# Designing a minibinder against a DC1 domain-containing protein

The target, a DC1 domain-containing protein from Malvaceae, or possibly one domain of it: MSRWTKRKMPKHHTYFPLRPCVKHYSHNHPLRPIDQIQEDEELVCSGCGLRVIGSTLMCTKSDCDFLLHKSCFKLNPLLLHQSHPNHFLQLLPTPPHNANFFICDACNDYGTGFDYHCSLCKFNLHVGCSRLPKTVNHMDHQHLLTLYYSFSCIDHNITSFVCDACGQHIENKLWVYYCDKCDYGIHSRCTIPQCTDHIYDSV

The starting minibinder, 75 residues long: MKTEIITVNGKEFKVAIEDQGKQKYAQVDNAETGDIVMTIDLISKKVSPSRFEEDMTDEEKAENKEIYKEVLKLN

Structure prediction before any mutation:
Amino acid sequence: MSRWTKRKMPKHHTYFPLRPCVKHYSHNHPLRPIDQIQEDEELVCSGCGLRVIGSTLMCTKSDCDFLLHKSCFKLNPLLLHQSHPNHFLQLLPTPPHNANFFICDACNDYGTGFDYHCSLCKFNLHVGCSRLPKTVNHMDHQHLLTLYYSFSCIDHNITSFVCDACGQHIENKLWVYYCDKCDYGIHSRCTIPQCTDHIYDSV
Amino acid sequence: MKTEIITVNGKEFKVAIEDQGKQKYAQVDNAETGDIVMTIDLISKKVSPSRFEEDMTDEEKAENKEIYKEVLKLN
Repeated sequence: MSRWTKRKMPKHHTYFPLRPCVKHYSHNHPLRPIDQIQEDEELVCSGCGLRVIGSTLMCTKSDCDFLLHKSCFKLNPLLLHQSHPNHFLQLLPTPPHNANFFICDACNDYGTGFDYHCSLCKFNLHVGCSRLPKTVNHMDHQHLLTLYYSFSCIDHNITSFVCDACGQHIENKLWVYYCDKCDYGIHSRCTIPQCTDHIYDSV
Repeated sequence: MKTEIITVNGKEFKVAIEDQGKQKYAQVDNAETGDIVMTIDLISKKVSPSRFEEDMTDEEKAENKEIYKEVLKLN
């Protein structure tokens, strides 16, 4: 069943007028804008897989739990990303070729929702990975880390690297946050800003 | 891929155009900041601004229209 409470008129003395439904090509049912989603409702965006707080677009069908961040609803259907500079990525609402998932080329993790995809190169990115900042502060390191799309972008002679945050190997082609000054590098998902699990898209 | 620089209102924008025959796309970035301004399907003429329409001033919307016109001239 749905992981969120059905939208309903407040029982006491407040109510939100129903806003017009909108359609999005990623979903067969109309979506309705809903505001004031609370953190404890633990809703997850069907596009990017990240938590939703505040505003969302929610499926109007009662037995359907599809919902999107407002910003995920507005994602550009095309993206030229610096990690794949020779071809545009197209935003697909589901993994291509009737697959149940894709493997993200940034982080090597599975994705099941929106996919920035290049069919010519079979390149895939999570929406969240496509938005990763070019630099980050990492609590356990005193310098800014810079995002690189492979070790070859850092040094052609580097063939392997052990993540300084988790101790596991970083595969050659994966994205890495790296400090040029200290030879310190971590997986793109091993960054440790405080309270990060809901900050990617609250707009 | 073809890349060009255009100037609108004294600002420079980088335009990247990919032509795959049946598909033709453009992306416009602010050349100073690197921020994406819009993407364009040049076949369907669909423009997708990176900012929400409600968050843009009338001047910004007019600038986006001028940027689009300049991109079409490259095509």

The site runs from a target helix bearing Lys70 and Lys74, through loops that include Asn76 to Leu80 and Pro85 to Phe88, to Gln90 on a strand. The binder's strands bring Glu18, Tyr25, Gln27 and Thr39 against the surface around target Leu78, Leu80 and Phe88, with its Met1 alongside. A binder loop carrying Ser50, Phe52 and Glu54 meets target Asn76 and the helix.

Nothing here is measured: the structures are predicted, and each effect on binding is a computed judgment of the modelled interface. Every candidate is built from the working design, the best so far, and compared with it.

1. Binder Tyr25, on the third strand, lies against target Leu78 and Phe88 and hydrogen-bonds to Gln90. Would Tyr25→Thr be worth keeping? No, predicted binding declines. Threonine still meets both hydrophobic residues, and binder Thr39 gains a hydrogen bond to target Asn76, but the bond to Gln90 is gone. The shorter side chain probably cannot span the patch as tyrosine does.

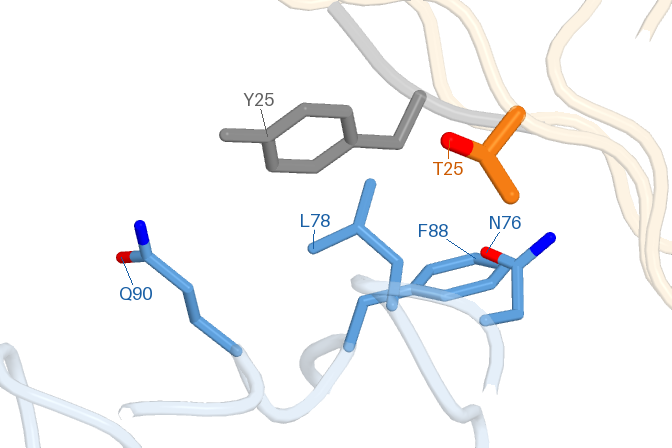
Tyr25→Thr, with the old side chain gray, the new one orange, and target Asn76, Leu78, Phe88 and Gln90 blue. Each close-up shows one of several predicted models, with close polar atoms joined by dashes; the text goes by what most predictions agree on, which may be fewer bonds.

2. Binder Ser48, on the fifth strand, only grazes target Asn76 and Pro77. If we introduce Ser48→His, should we expect the binder to improve? Yes, improvement is expected, and this becomes the working design. Histidine settles against Pro77, although binder Phe52 loses touch with target Ser71. The imidazole ring likely offers the proline a surface that serine is too small to provide.

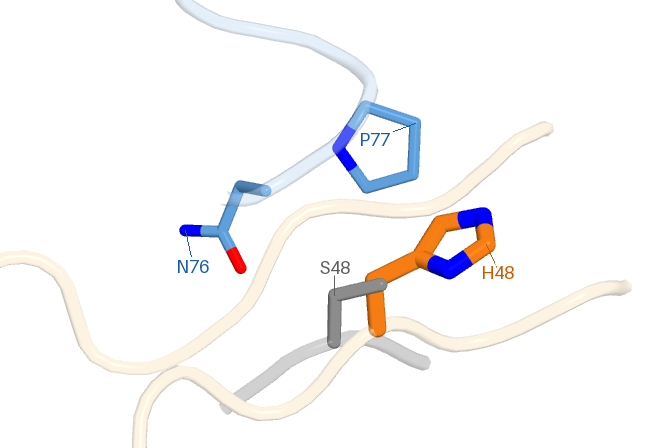
Ser48→His beside target Asn76 and Pro77.

3. Binder Glu18, on the second strand, rests against target His87 and Phe88 and hydrogen-bonds to the Phe88 backbone. The binder's loop residue Phe52 covers target Lys70, Phe73 and Lys74. Would Glu18→Ile/Phe52→Ser bind more weakly or more strongly? Much more weakly, by prediction. Isoleucine touches target Leu80 and Asn86 through Phe88 but lacks the hydrogen bond, serine reaches only Lys74, and binder Met1 loses its packing. Either substitution could account for the decline.

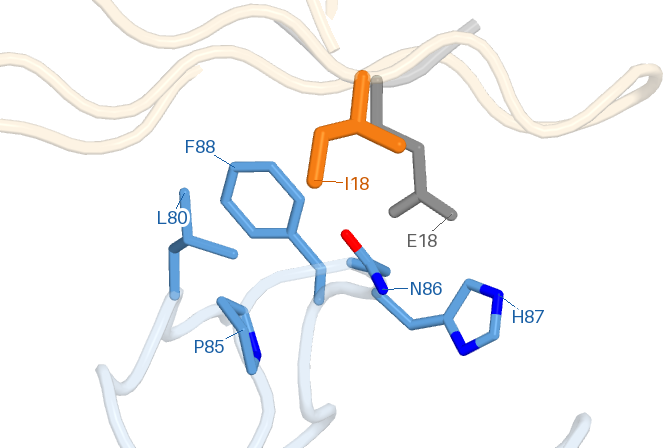
Glu18→Ile among target Leu80, Pro85, Asn86, His87 and Phe88.

4. Binder Asp41, on the fourth strand, just brushes target Leu78, while binder Ser44, in a loop, makes no lasting contact. Does Asp41→Ala/Ser44→Asn leave binding intact? Yes, and it is predicted to improve it, so both substitutions enter the working design. Alanine remains at the fringe of Leu78, and asparagine finds no consistent partner. The contacts do not explain this gain.

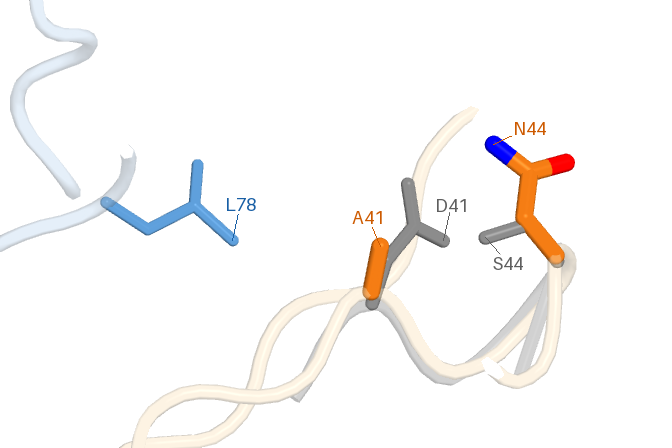
Asp41→Ala/Ser44→Asn with target Leu78.

5. Binder Ala26, on the third strand, scarcely meets target Phe88, and binder His48 leans on target Pro77. Is Ala26→Phe/His48→Met a neutral change? No, it is computed to be strongly detrimental. Phenylalanine adds no real packing, and methionine has no stable hold on the target. Elsewhere, binder Met1 trades target Asn86 for His87 and binder Asp55 gains a salt bridge to target Lys74, while binder Ser50 and Phe52 lose their links to target Asn76 and Lys70, respectively. Losing the histidine may contribute, though the pair leaves that open.

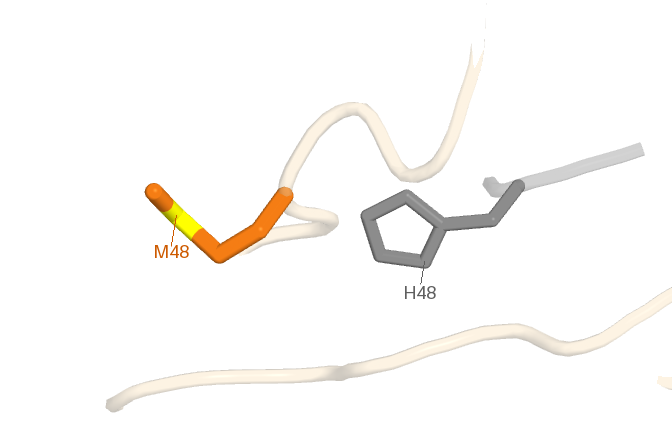
His48→Met, with the old binder laid onto the new pose and no target residue near enough to draw.

6. Binder His48 sits against target Pro77, and binder Arg51, in the following loop, skims target Lys74. Would His48→Glu/Arg51→Phe be worth adopting? No, predicted binding falls steeply. Neither new side chain engages the target consistently, and a salt bridge from binder Asp55 to Lys74 again appears without rescuing the design. Loss of the Pro77 contact is shared with the previous candidate, which makes it a plausible but unproven cause.

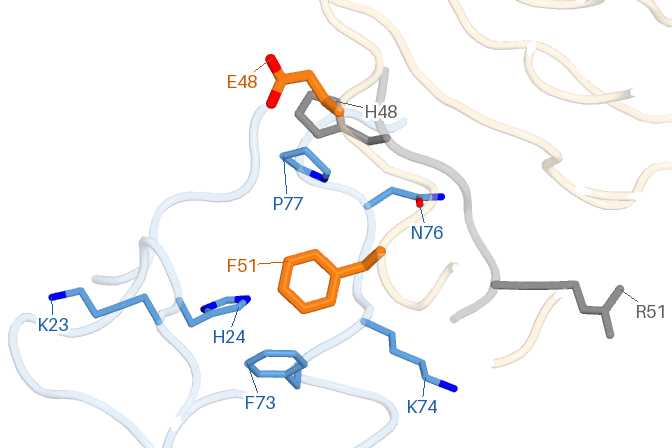
His48→Glu/Arg51→Phe with target Lys23, His24, Phe73, Lys74, Asn76 and Pro77.

7. Binder Ala41 lies at the edge of target Leu78, and binder Pro49, on the fifth strand, hydrogen-bonds through its backbone to target Lys74. Should we expect Ala41→Asp/Pro49→Tyr to improve the binder? Yes, modelled binding improves, and both are carried forward, returning position 41 to its starting residue. The substituted positions keep their contacts, but binder His48 now also nestles against target Lys74 and Asn76 and hydrogen-bonds to the Lys74 backbone. Replacing the rigid proline may let its neighbour sit closer, although neither substitution is tested alone.

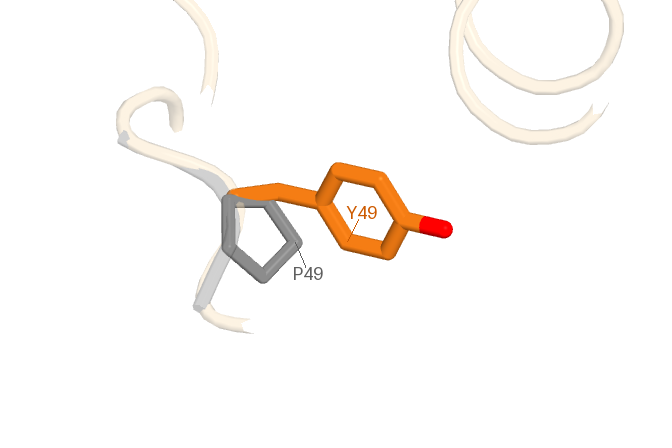
Pro49→Tyr, with no target residue close enough to be shown.

8. Binder Gln27, on the third strand, hydrogen-bonds to the backbone of target Leu80 and fits against Leu80 and Phe88. Would the Gln27→Arg candidate be the weaker binder or the stronger? Far weaker, according to the prediction. The binder can no longer be placed reliably on the target, so there are no new contacts to interpret. A long, charged side chain probably suits this largely hydrophobic spot less well than a neutral amide that reaches the backbone.

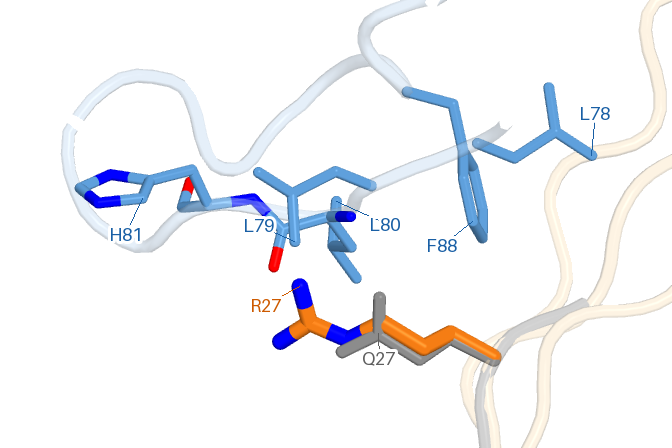
Gln27→Arg laid onto the earlier design's pose, with target Leu78, Leu79, Leu80, His81 and Phe88.

9. Binder Glu18 now hydrogen-bonds to target His87 as well as to the Phe88 backbone, and lies against both residues. Does Glu18→Ile, on its own, leave binding intact? No, it impairs predicted binding. Isoleucine adds contact with target Leu80 and Asn86, and binder His48 gains a hydrogen bond to target Asn76. However, glutamate's hydrogen bonds vanish, and binder Met1 leaves Leu80 and Phe88. Extra hydrophobic contact apparently cannot make up for those losses.

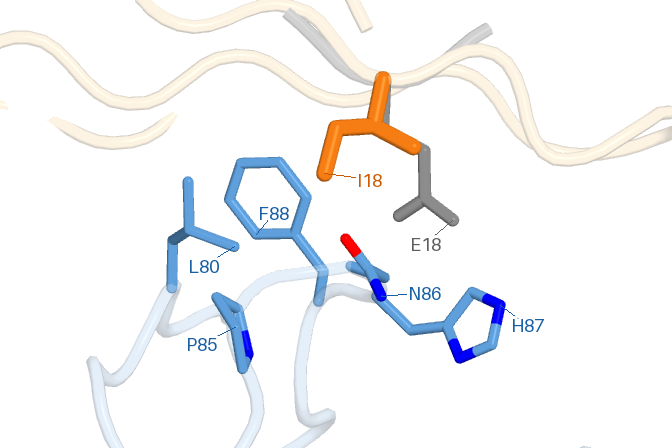
Glu18→Ile facing target Leu80 and Pro85 through Phe88.

10. Binder Glu18 holds target His87 and Phe88, while binder Phe52 lies along target Lys70 and Lys74. Is Glu18→Lys/Phe52→Met neutral as far as binding goes? No, the computed loss is large. Methionine preserves contact with both target lysines. The new Lys18 touches Phe88 and bonds to the backbone of target Asn86, but gives up glutamate's hydrogen bonds, and binder Met1 loses Asn86. The contacts point toward the charge reversal, without clearing the methionine.

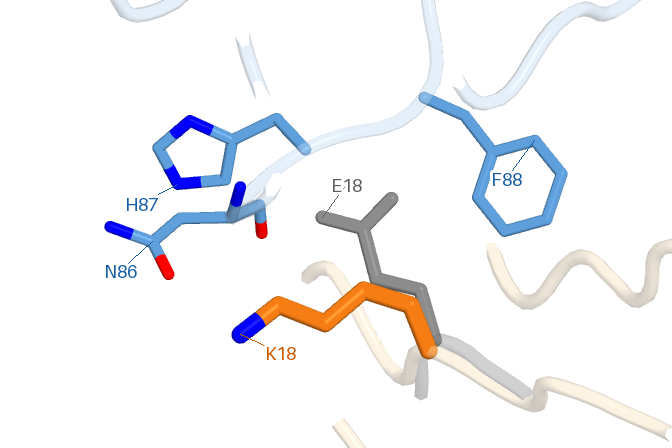
Glu18→Lys beside target Asn86, His87 and Phe88.

11. Binder Arg51 makes only glancing contact with target Lys74. If Arg51→Asp were adopted, would it be worth keeping? No, binding is predicted to decline. Aspartate is just as marginal to Lys74, and the other contacts are unchanged, so they offer no explanation. Placing a negative charge near a lysine does not guarantee a salt bridge.

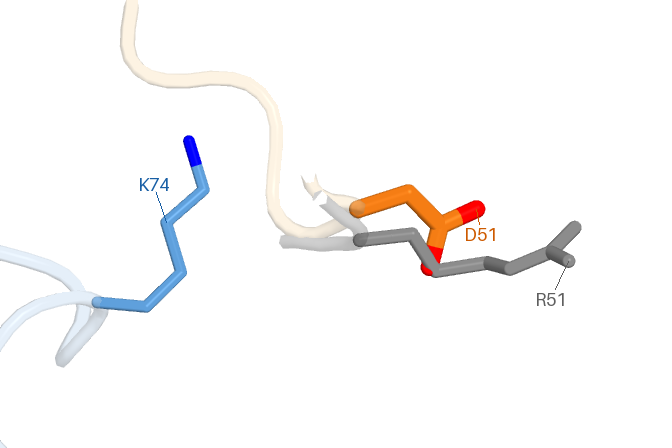
Arg51→Asp near target Lys74.

12. Binder Glu18 bonds to target His87 and the Phe88 backbone, and binder Ile36, in a loop, hardly reaches target Asn76 and Leu79. If we introduce Glu18→Asp/Ile36→Leu, should we expect improvement? No, expect a steep decline. Aspartate retains only its packing against Phe88, while leucine meets Asn76 and binder His48 gains a hydrogen bond there. Aspartate keeps the charge but is one methylene shorter, which suggests that reach matters, though the leucine may also play a part.

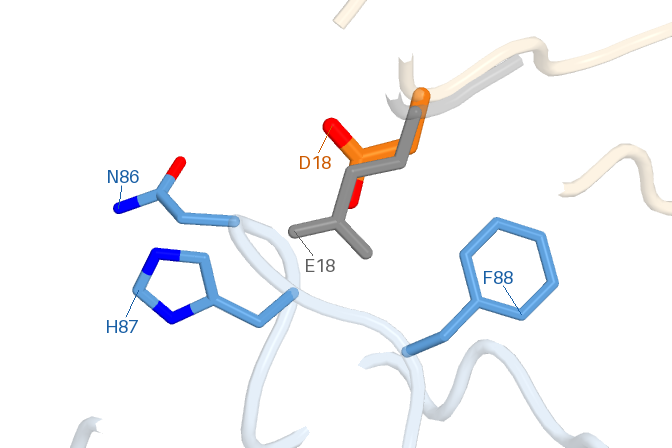
Glu18→Asp with target Asn86, His87 and Phe88.

13. Binder Phe52 rests on Lys70 and Lys74 of the target helix. Would Phe52→Pro bind more weakly than the working design, or more strongly? More weakly, in the model. Proline touches only Lys74. Binder Tyr49 loses its backbone bond to that lysine, binder His48 stops packing against it while gaining a bond to target Asn76, and binder Glu18 loses its bond to target His87. Proline probably both covers less of the helix and constrains the binder loop.

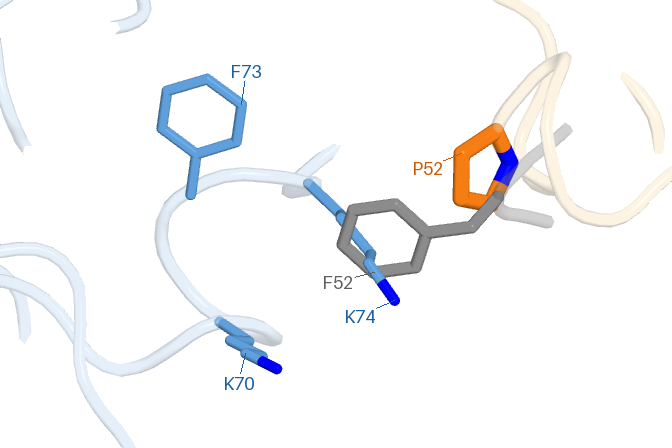
Phe52→Pro beside target Lys70, Phe73 and Lys74.

14. Binder Gln27 touches target Leu80 and Phe88, with its hydrogen bond going to the Leu80 backbone. Does Gln27→Tyr leave binding intact? No, predicted binding is severely impaired. As with arginine, no trustworthy arrangement of the complex emerges. Tyrosine is uncharged, so charge alone cannot explain both results; more likely, the position needs glutamine's size and hydrogen-bonding geometry.

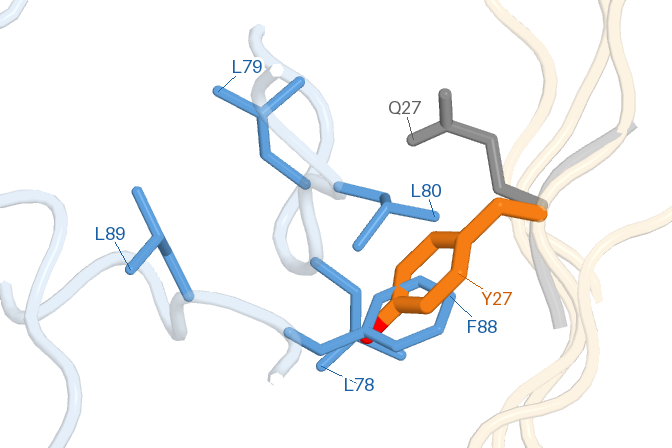
Gln27→Tyr laid onto the earlier design's pose, with target Leu78, Leu79, Leu80, Phe88 and Leu89.

15. Binder Tyr25 covers target Leu78 and Phe88 and bonds to Gln90. Binder His48 fits against target Lys74, Asn76 and Pro77 and bonds to the Lys74 backbone. Is Tyr25→Phe/His48→Glu a neutral change? No, it is predicted to be highly detrimental. Phenylalanine touches all of tyrosine's partners but has no hydroxyl for Gln90. Glutamate keeps Asn76 and Pro77 and exchanges the backbone bond for a salt bridge to Lys74. That bridge seems too little compensation for the lost hydrogen bonds, whose separate costs are unknown.

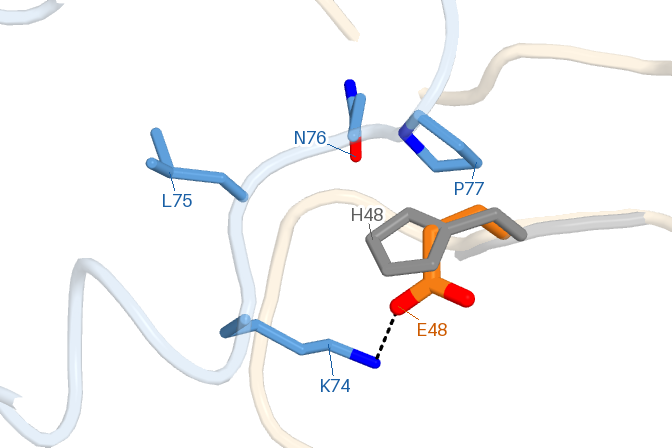
His48→Glu with target Lys74, Leu75, Asn76 and Pro77.

16. Binder Thr39, on the fourth strand, sits against target Asn76 and Leu78, and binder Arg51 grazes target Lys74. Would Thr39→Glu/Arg51→Ala be worth keeping? No, computed binding drops sharply. Glutamate keeps threonine's contacts and adds a hydrogen bond to the Leu78 backbone, while alanine stays peripheral. Across the interface, however, binder Glu18 lets go of target His87. A local gain may come at the expense of the overall fit, and either substitution could be responsible.

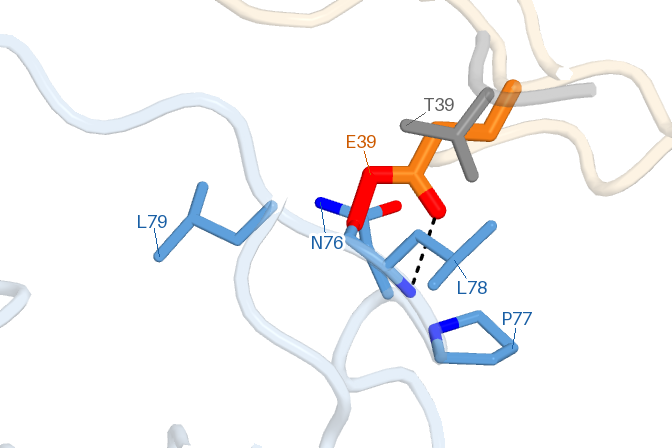
Thr39→Glu alongside target Asn76, Pro77, Leu78 and Leu79.

17. Binder Ala16, on the second strand, lightly brushes target Leu80 and Phe88, and the binder's loop residue Glu54 forms a salt bridge with target Lys70. Should we expect Ala16→Tyr/Glu54→Leu to improve the binder? No, expect a decline. Tyrosine gains packing against Leu80, but leucine finds no steady partner. The lost salt bridge plausibly outweighs the new contact, although the bulky tyrosine could carry its own cost.

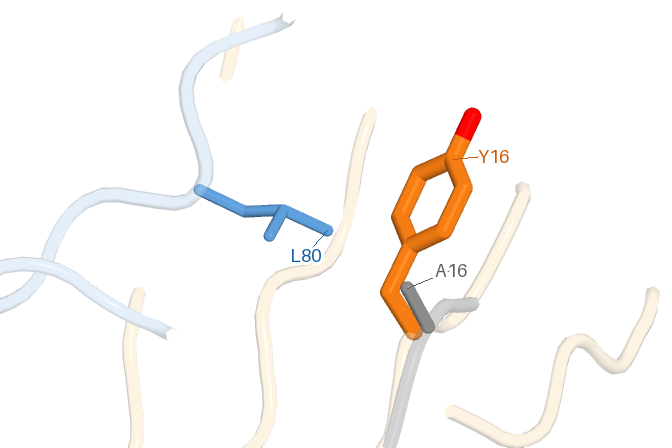
Ala16→Tyr next to target Leu80.

18. Binder Tyr25 spans target Leu78, Phe88 and Gln90, and binder His48 engages target Lys74, Asn76 and Pro77. Would Tyr25→Met/His48→Gln bind more weakly or more strongly? Much more weakly, the prediction says. Methionine keeps the hydrophobic contacts without the bond to Gln90, which binder Gln23 now makes instead. Glutamine at 48 keeps Asn76 and Pro77 but loses Lys74. Partial packing appears to be an inadequate replacement for this pair of hydrogen-bonding rings.

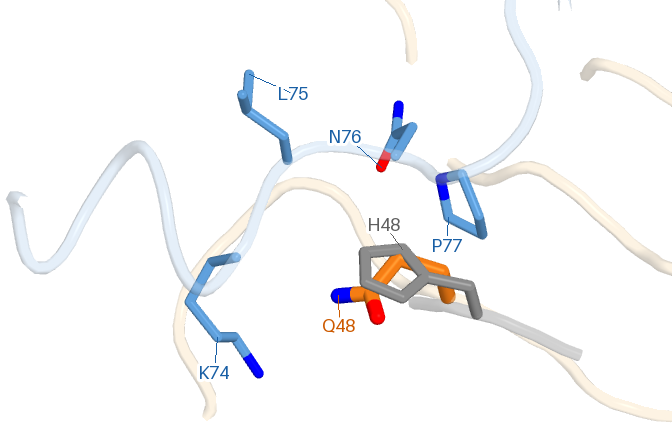
His48→Gln with target Lys74, Leu75, Asn76 and Pro77.

The best design overall is candidate 7, which differs from the start by Ser44→Asn/Ser48→His/Pro49→Tyr. It is predicted to bind far better than the starting design, and its interface is modelled with confidence.

Its sequence: MKTEIITVNGKEFKVAIEDQGKQKYAQVDNAETGDIVMTIDLINKKVHYSRFEEDMTDEEKAENKEIYKEVLKLN

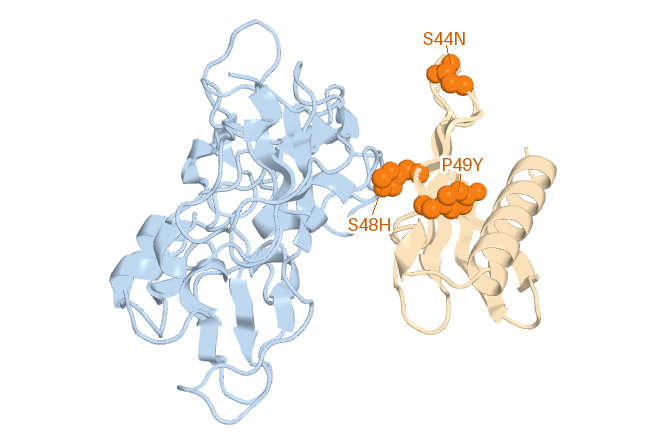
The whole final complex, with the target pale blue, the binder pale orange, and the side chains that differ from the start as orange spheres.

So what does this target want from a binder? Around target Leu78, Leu80 and Phe88, the predictions favor side chains that pack and hydrogen-bond at once. Binder position 27 favors glutamine, which reaches the Leu80 backbone, and position 25 favors tyrosine, which extends to target Gln90. Binder position 18 favors glutamate, long enough to bond to target His87 and the Phe88 backbone. Binder Met1 and Thr39 complete this surface.

Toward the target helix, the predictions favor histidine at binder position 48, lying against target Pro77 and bonding to the Lys74 backbone. They also favor retaining binder Phe52 across target Lys70 and Lys74 and, less certainly, an acidic residue at binder position 54 for Lys70. The backbone of binder Tyr49 holds target Lys74, and binder Ser50 holds target Asn76. Binder Asn44 and Tyr49 each arrive in a favorable pair, so their individual value is unresolved.

The predictions argue against larger side chains at binder position 27, a short one at 25, a purely hydrophobic one at 18, aspartate at 51 and proline at 52. Every candidate that replaces His48 also fares much worse, though always with a second substitution. Above all, they favor preserving the existing hydrogen bonds over trading them for extra packing or a new salt bridge.